# Tuning a minibinder against a TIGR03067 domain-containing protein

The target is a TIGR03067 domain-containing protein, or possibly one domain of it. The site is made mostly of loops and mixes acidic side chains with nonpolar ones.

Target sequence: MDLNQRDRALLQGTWEQTYLEADGIANPPDDEHSPPGALCSYSDDHFCVRAADGTILLEGHFTLDATTTPKSITWVDSMGAEAGQPLLAIYELTENEFVFVAADPGDPRPKTFRTGPGQTLRRSVRKA

Starting binder, 64 residues: SSLRGNLPFTPEVHRALKQIFSDLRRIRLELAAAGKDPEILKALAETEEAMEIVKEMLLEMEAQ

The predicted pose of the binder on its target:
């Protein structure tokens, strides 16, 4: 199994965000894409974030490249203000922890796991 | 004491500044999505300047 297939398989399942950093600021309030109780489910190359009541908050697709350092993931939302625009990111992934740092549309892929202007870091733990 | 200099830290001020920062982030997102009209670009730049000021205040408070 190549590194991309391994990480895609590891990402499958359901994850809960535990931490947000945006523009260098930890845990700003009112995170519309991951309010308390929200879960993100991954199936193949699709992600879907649902609120605790089941309402879809955000969904889309991703591609990853586990051969780069840091490893790369690119998000493309299917809804919302940034729909259709590639969001360039880096990630770290283990069986139970997933961290990524994404740049705003049109901005270059982040190089470190700290956020500067226009960058967002999210940490998640596996639920299933 | 975690206070230093002339910028006192209180939980109420910290919470209010975090809320202001979150609101500015939302405005920045909406302005960035609204297009490249010169008035929109100016508003975007002003929003980013305001975010930098609030961020500096938050980081200084959190370092105390």
């Amino acid at each position: 199994m190549d590194l991309n297939q391994r990480d895609r398989a590891l990402l499958q399942g359901t994850w809960e965000q535990t931490y947000l950093e945006a523009d260098g600021i930890a845990n700003p309030p009112d995170d519309e894409h991951s309010p308390p109780g929200a879960l993100c489910s991954y199936s193949d190359d699709h992600f879907c974030v649902r609120a605790a009541d089941g309402t879809i908050l955000l969904e889309g697709h991703f591609t990853l490249d586990a051969t780069t350092t840091p490893k790369s993931i690119t998000w493309v939302d299917s809804m919302g203000a940034e729909a259709g625009q590639p969001l360039l990111a880096i990630y770290e992934l283990t069986e139970n922890e997933f961290v990524f740092v994404a740049a705003d549309p049109g901005d270059p892929r982040p190089k470190t796991f700290r956020t500067g202007p226009g960058q967002t870091l999210r940490r998640s733990v596996r639920k299933a | 004491s975690s206070l230093r200099g002339n910028l006192p830290f209180t939980p109420e001020v910290h919470r209010a500044l975090k809320q202001i920062f979150s609101d500015l982030r939302r405005i920045r997102l909406e302005l960035a999505a609204a297009g490249k009209d010169p008035e929109i670009l100016k508003a975007l730049a002003e929003t980013e300047e305001a975010m930098e000021i609030v961020k500096e205040m938050l980081l200084e408070m959190e370092a105390q």

Two binder helices meet the target, chiefly along its stretch from Ala22 to Asp30. Each variant makes one replacement in the template, meaning the best binder so far. All structures and changes in binding described here are computed, and none has been checked by measurement.

## Around target Asp23 and Ile25

With phenylalanine 21 to isoleucine, in the first helix, the predicted interface is far worse than the template's. Phe21 rests against target Asp23 and Ile25, whereas the variant cannot be placed reliably on the target. A smaller, branched side chain may be a poor substitute for the flat ring.

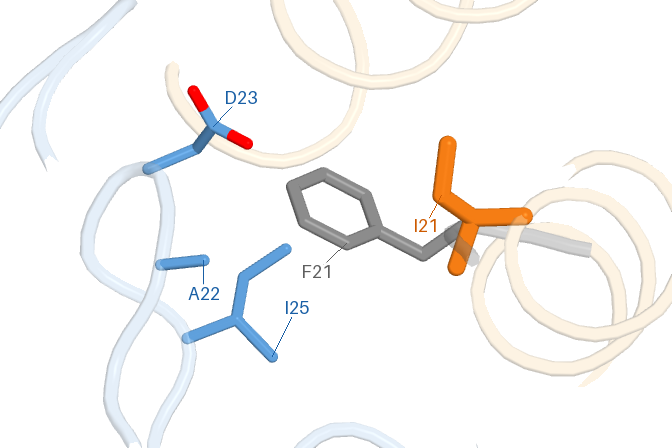
Phenylalanine 21 (gray) to isoleucine (orange), with target Ala22, Asp23 and Ile25 in blue. In every panel, a dashed line is a polar contact in that particular model; the text counts only contacts that most of the models share.

Given phenylalanine 21 to tryptophan, binding is expected to be greatly diminished. Again no dependable arrangement emerges, so there are no new contacts to read. Tryptophan is aromatic but bulkier, which suggests that aromatic character alone is not enough here.

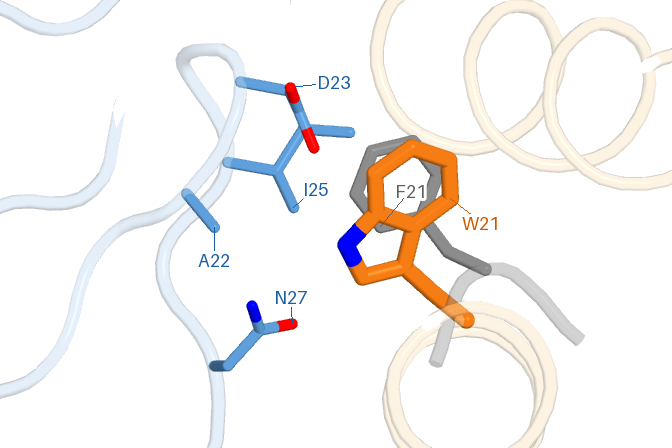
Phenylalanine 21 to tryptophan, with target Ala22, Asp23, Ile25 and Asn27.

Relative to the template, arginine 25 to glutamate sharply weakens the modelled association. Arg25, a helical turn beyond Phe21, touches target Ala22 and forms a salt bridge with target Asp23. The variant's placement is uncertain, but reversing the charge plausibly turns attraction into repulsion.

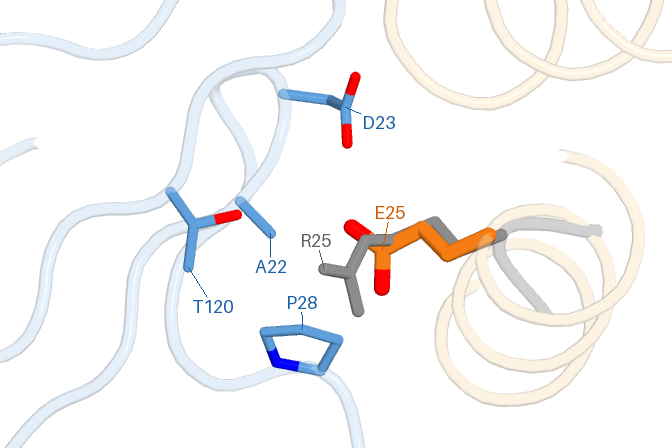
Arginine 25 to glutamate, overlaid on the template's pose, with target Ala22, Asp23, Pro28 and Thr120.

With methionine 51 to tyrosine applied in the second helix, predicted binding is reduced. Met51 only grazes target Asp23, and the variant has no trustworthy placement. A rigid ring may fit less easily than flexible methionine, though the contacts cannot establish this.

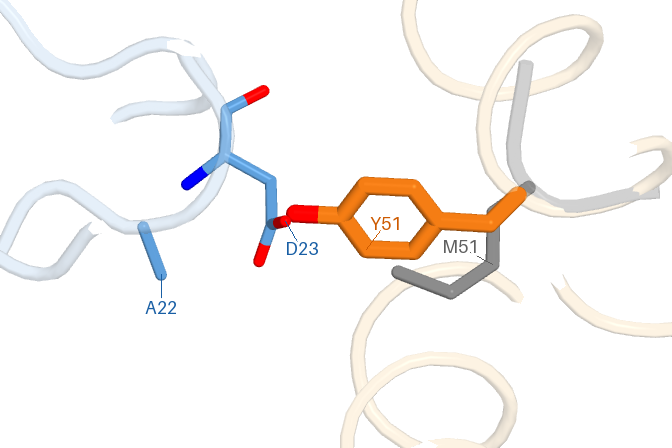
Methionine 51 to tyrosine, overlaid on the template's pose, with target Ala22 and Asp23.

## Along the first helix

In the alanine 32 to lysine variant, predicted recognition of the target improves over the template. Ala32 makes no lasting contact, while the longer, positive lysine reaches target Asp104 and forms a salt bridge, the likely source of the gain. The binder's own Asp23 also ceases to sit near the like charge of target Asp30. This variant becomes the template.

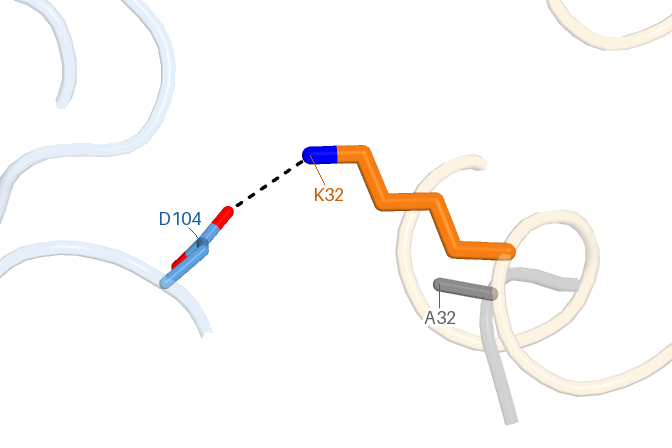
Alanine 32 to lysine, with target Asp104.

The computed effect of lysine 18 to tyrosine is a large drop in target engagement. Lys18 hydrogen-bonds to the backbone of target Ala26 and lies against Pro29. Tyrosine keeps both and also covers target Ile25, Asn27 and Pro28. Elsewhere, binder Lys32 gains a salt bridge to target Asp107, and binder Gln19 leaves target Pro29. These contacts do not explain the drop, a reminder that touching more of the target need not help.

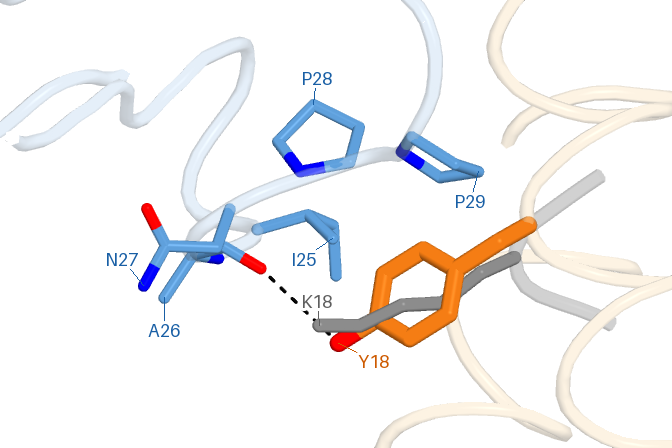
Lysine 18 to tyrosine, with target Ile25, Ala26, Asn27, Pro28 and Pro29.

For arginine 26 to lysine, the predicted interface is about equal to the template's. Arg26 has no stable partner, and lysine merely brushes target Glu32. One largely unengaged positive side chain replaces another, and the template stays as it is.

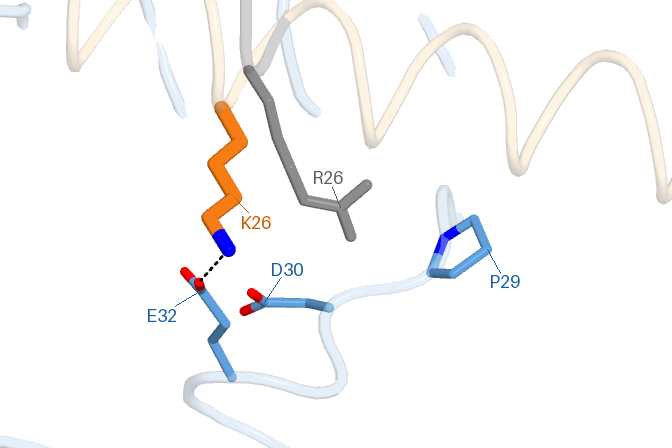
Arginine 26 to lysine, with target Pro29, Asp30 and Glu32.

Given arginine 26 to tyrosine, binding is expected to improve. Where arginine held nothing steadily, tyrosine hydrogen-bonds to target Asp30 and His33 and leans on Glu32 and His33. A ring with a polar tip seems to suit this loop better than either flexible positive chain, even though binder Arg25 now lies near the like charge of target Arg122. Tyr26 joins Lys32 in the template.

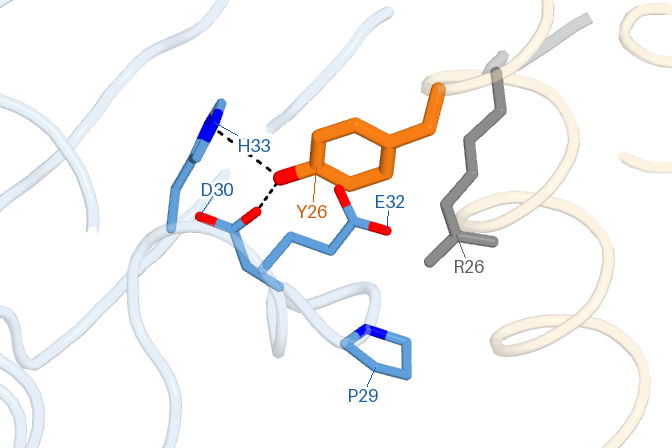
Arginine 26 to tyrosine, with target Pro29, Asp30, Glu32 and His33.

Relative to the template, alanine 33 to arginine leaves the modelled association about the same. Both residues touch target Ala81. Binder Arg25 gains a hydrogen bond to target Thr120 and moves clear of Arg122, binder Leu29 trades target Glu82 for Asp104, and binder Tyr26 loses target Glu32. These shifts may cancel, and Ala33 stays.

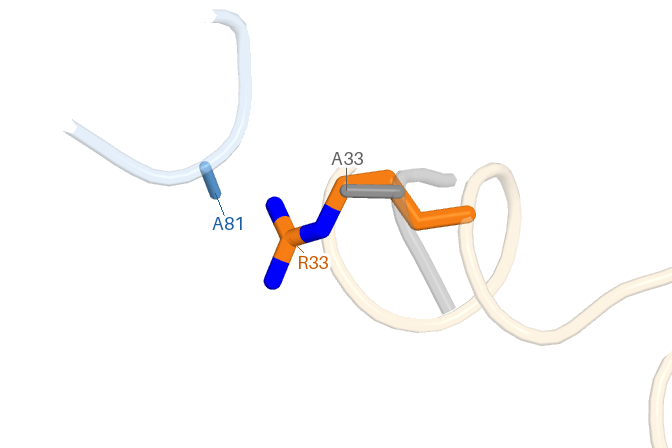
Alanine 33 to arginine, with target Ala81.

## Across both helices and their connecting loop

With leucine 58 to isoleucine applied in the second helix, predicted binding is enhanced. Both isomers sit against target Ile25, so no new partner explains the gain. Branching closer to the backbone may give a snugger nonpolar fit. Ile58 is carried forward.

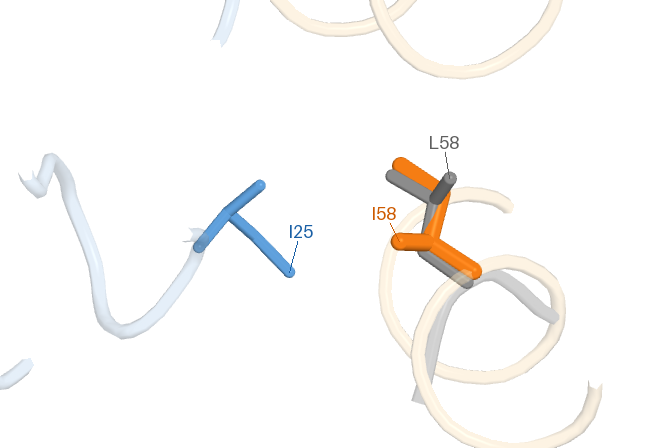
Leucine 58 to isoleucine, with target Ile25.

In the arginine 28 to threonine variant, predicted recognition is far poorer than in the template. Arg28, on the first helix, forms a salt bridge with target Asp23, while the short, neutral threonine finds no steady partner. Binder Arg25 loses its own bridge to that aspartate, and binder Leu29 leaves target Glu82. A new contact between binder Phe21 and target Pro28 apparently cannot compensate.

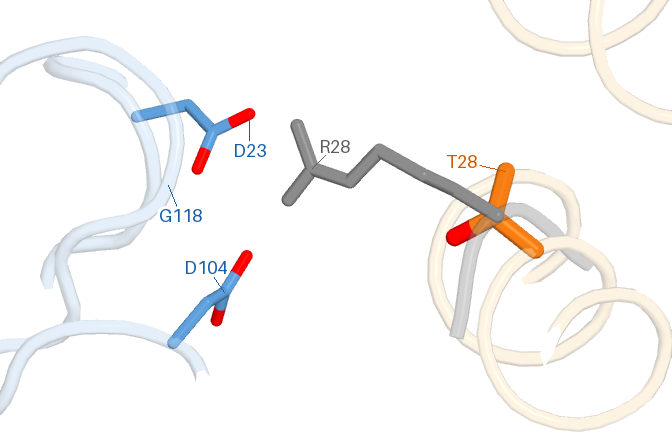
Arginine 28 to threonine, with target Asp23, Asp104 and Gly118.

Aspartate 37 to glutamate leaves computed target engagement comparable to the template's. The position lies in the binder's connecting loop, where neither residue keeps contact with the target. Lengthening the side chain at the same charge presumably matters little there, and Asp37 is retained.

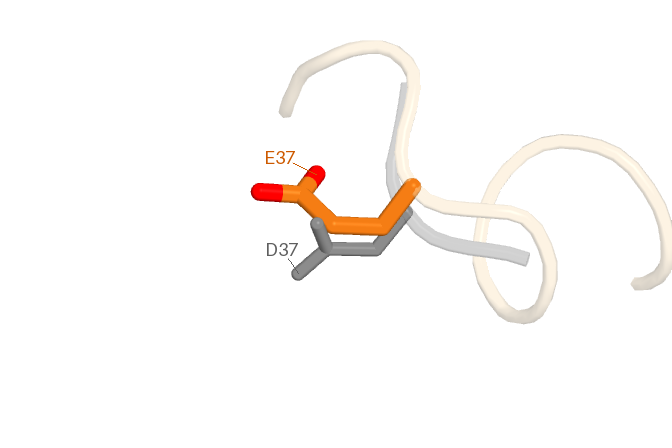
Aspartate 37 to glutamate, with no target residue near enough to draw.

For isoleucine 58 to methionine, the predicted interface is far worse than the template's. Methionine still meets target Ile25, so the contacts leave the loss unexplained. With three nonpolar residues faring differently against one partner, shape probably matters, and the flexible, unbranched methionine may cost more to hold in place.

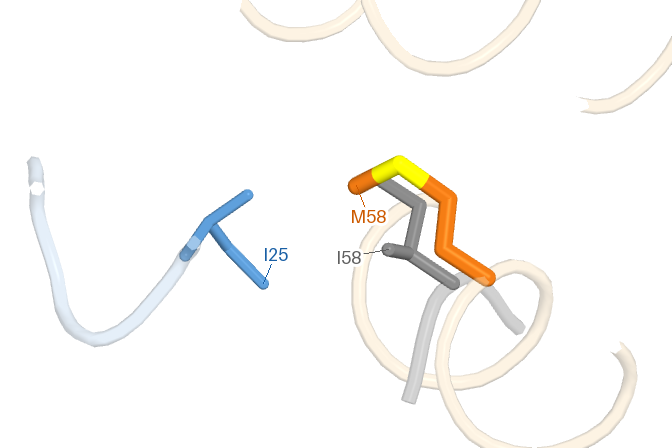
Isoleucine 58 to methionine, with target Ile25.

Given arginine 28 to leucine, binding is expected to fall steeply. As with threonine, both position 28 and binder Arg25 lose their salt bridges to target Asp23, although binder Phe21 gains contact with target Ala22 and Pro28. A polar and a nonpolar replacement behave alike, suggesting that arginine's charge and reach matter and that it helps keep Arg25 engaged.

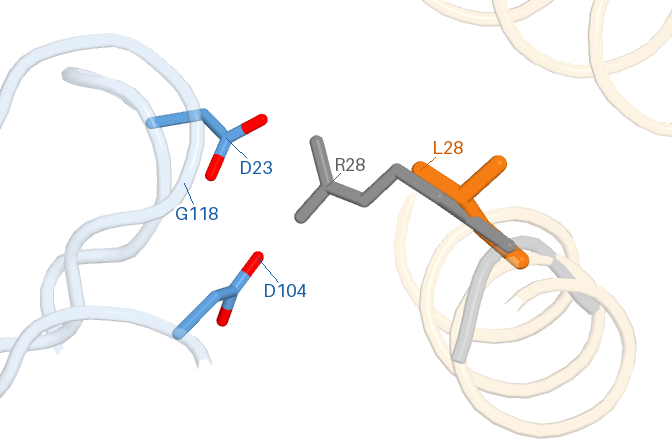
Arginine 28 to leucine, with target Asp23, Asp104 and Gly118.

Relative to the template, phenylalanine 21 to asparagine greatly weakens the modelled association. Asparagine still touches target Ile25 and swaps the ring's packing against target Asp23 for a hydrogen bond. Its binder neighbours rearrange: Lys18 shifts from target Pro28 to Ile25 and the Asn27 backbone, Arg25 settles against target Asp23, Gln19 leaves target Pro29, and Ser22 loses its hydrogen bond to that proline's backbone. The new polar bond seems a poor trade for the ring's broad surface.

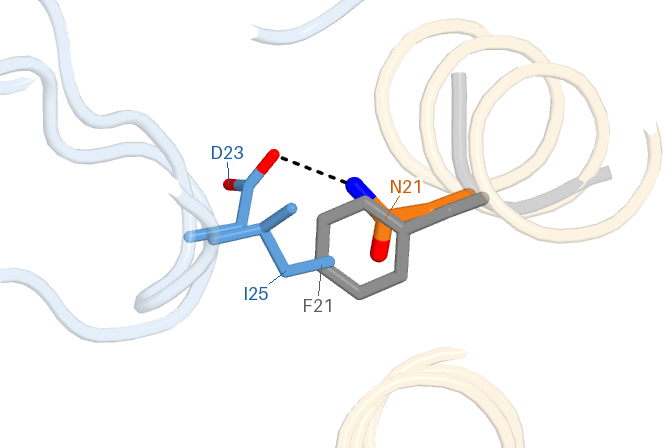
Phenylalanine 21 to asparagine, the template overlaid on the new pose, with target Asp23 and Ile25.

## From target Ala81 and Glu82 back to Ile25

With alanine 33 to phenylalanine applied, predicted binding is reduced. The ring gives up alanine's contact with target Ala81 for Glu82, Gln85 and Pro105. Binder Tyr26 loses target Glu32 and binder Arg25 moves from target Arg122, but both shifts also accompany the tolerated arginine at position 33. Losing target Ala81 or accommodating a rigid ring is therefore the likelier cause.

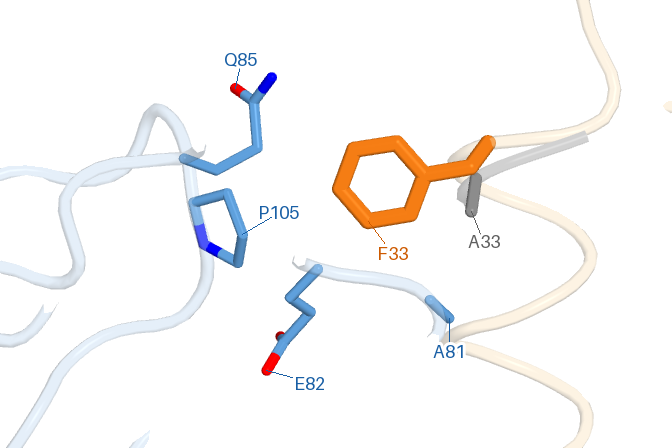
Alanine 33 to phenylalanine, with target Ala81, Glu82, Gln85 and Pro105.

In the leucine 29 to aspartate variant, predicted recognition is poorer than in the template. Leu29, on the first helix, nestles against target Ala81 and Glu82. Aspartate abandons that packing and brings a negative charge near target Asp104, probably a double cost. Among other shifts, binder Tyr26 loses its hydrogen bond to target Asp30.

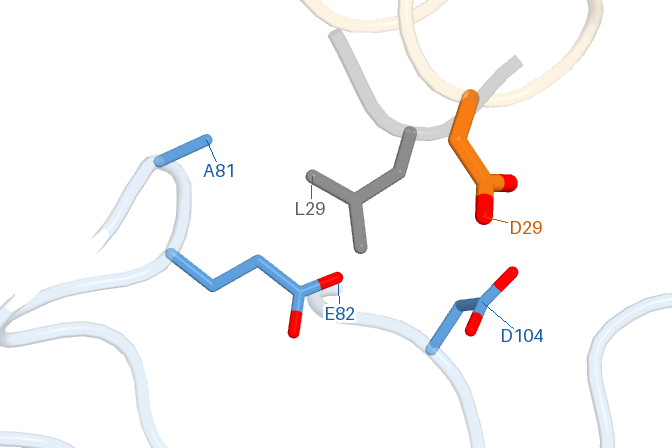
Leucine 29 to aspartate, with target Ala81, Glu82 and Asp104.

Glutamate 39 to aspartate has essentially no effect on computed target engagement. Neither side chain at this second-helix position stays in touch with the target, and the charge is conserved, which likely explains the tolerance. The template keeps Glu39.

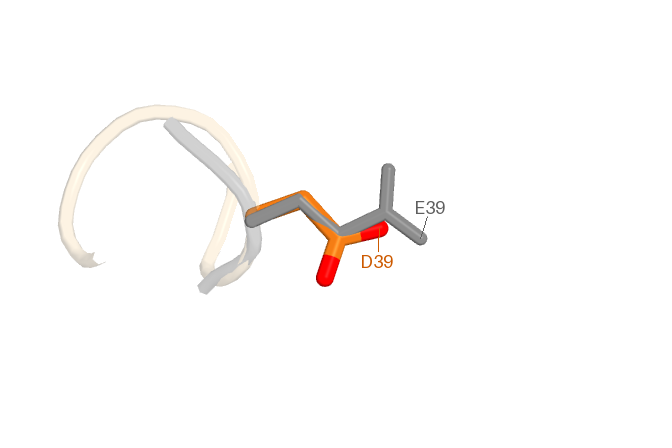
Glutamate 39 to aspartate, with no target residue near enough to draw.

For phenylalanine 21 to leucine, the predicted interface is far worse than the template's. Leucine keeps contact with target Ile25 but not Asp23. Binder Tyr26 lets go of target His33 and binder Lys55 loses its hydrogen bond to the target's Asp23 backbone, while binder Arg28 gains a salt bridge to target Asp104. Together with isoleucine, tryptophan and asparagine, this suggests that phenylalanine's particular size and flatness help seat the wider interface.

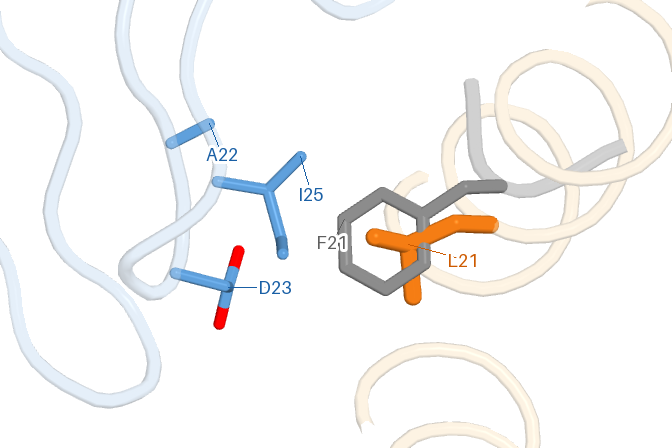
Phenylalanine 21 to leucine, with target Ala22, Asp23 and Ile25.

## The whole interface

The best design combines alanine 32 to lysine, arginine 26 to tyrosine and leucine 58 to isoleucine. It is predicted to bind far better than the start, and its interface is modelled with confidence.

Final binder: SSLRGNLPFTPEVHRALKQIFSDLRYIRLELKAAGKDPEILKALAETEEAMEIVKEMILEMEAQ

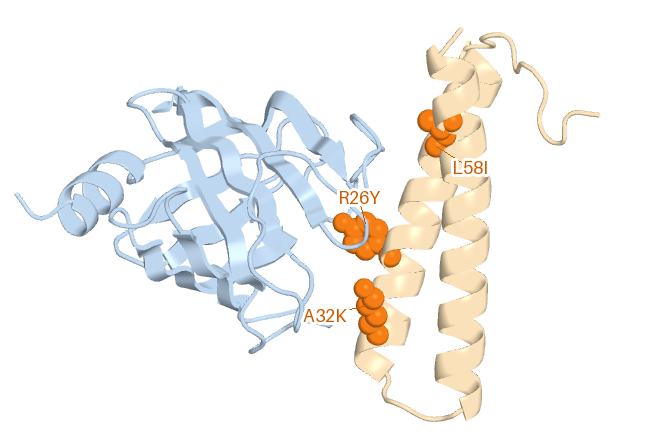
The final complex, with the target pale blue, the binder pale orange and side chains that differ from the start as orange spheres.

The predictions favor a binder built around target Asp23 and Ile25. The aspartate calls for long, positive side chains, supplied by binder Arg25 and Arg28. The isoleucine calls for closely fitted nonpolar ones, with phenylalanine at binder position 21 and isoleucine at 58 the best of those tried. Binder Lys55 and Leu59 also touch it, though neither is varied here.

Along the first helix, the predictions favor Lys18 over tyrosine beside the target's Ala26 backbone, a hydrogen-bonding ring at 26 for target Asp30 and His33, nonpolar leucine at 29 against target Ala81 and Glu82, and a positive charge at 32 for target Asp104. Alanine suffices at 33, and swapping one acid for the other at binder positions 37 and 39 changes little.

They disfavor acids at binder positions 25 and 29, shorter neutral residues at 28, aromatic rings at 33 and 51, methionine at 58, and every tested substitute for Phe21. On this target, matching charge and shape appears to count for more than simply adding contacts.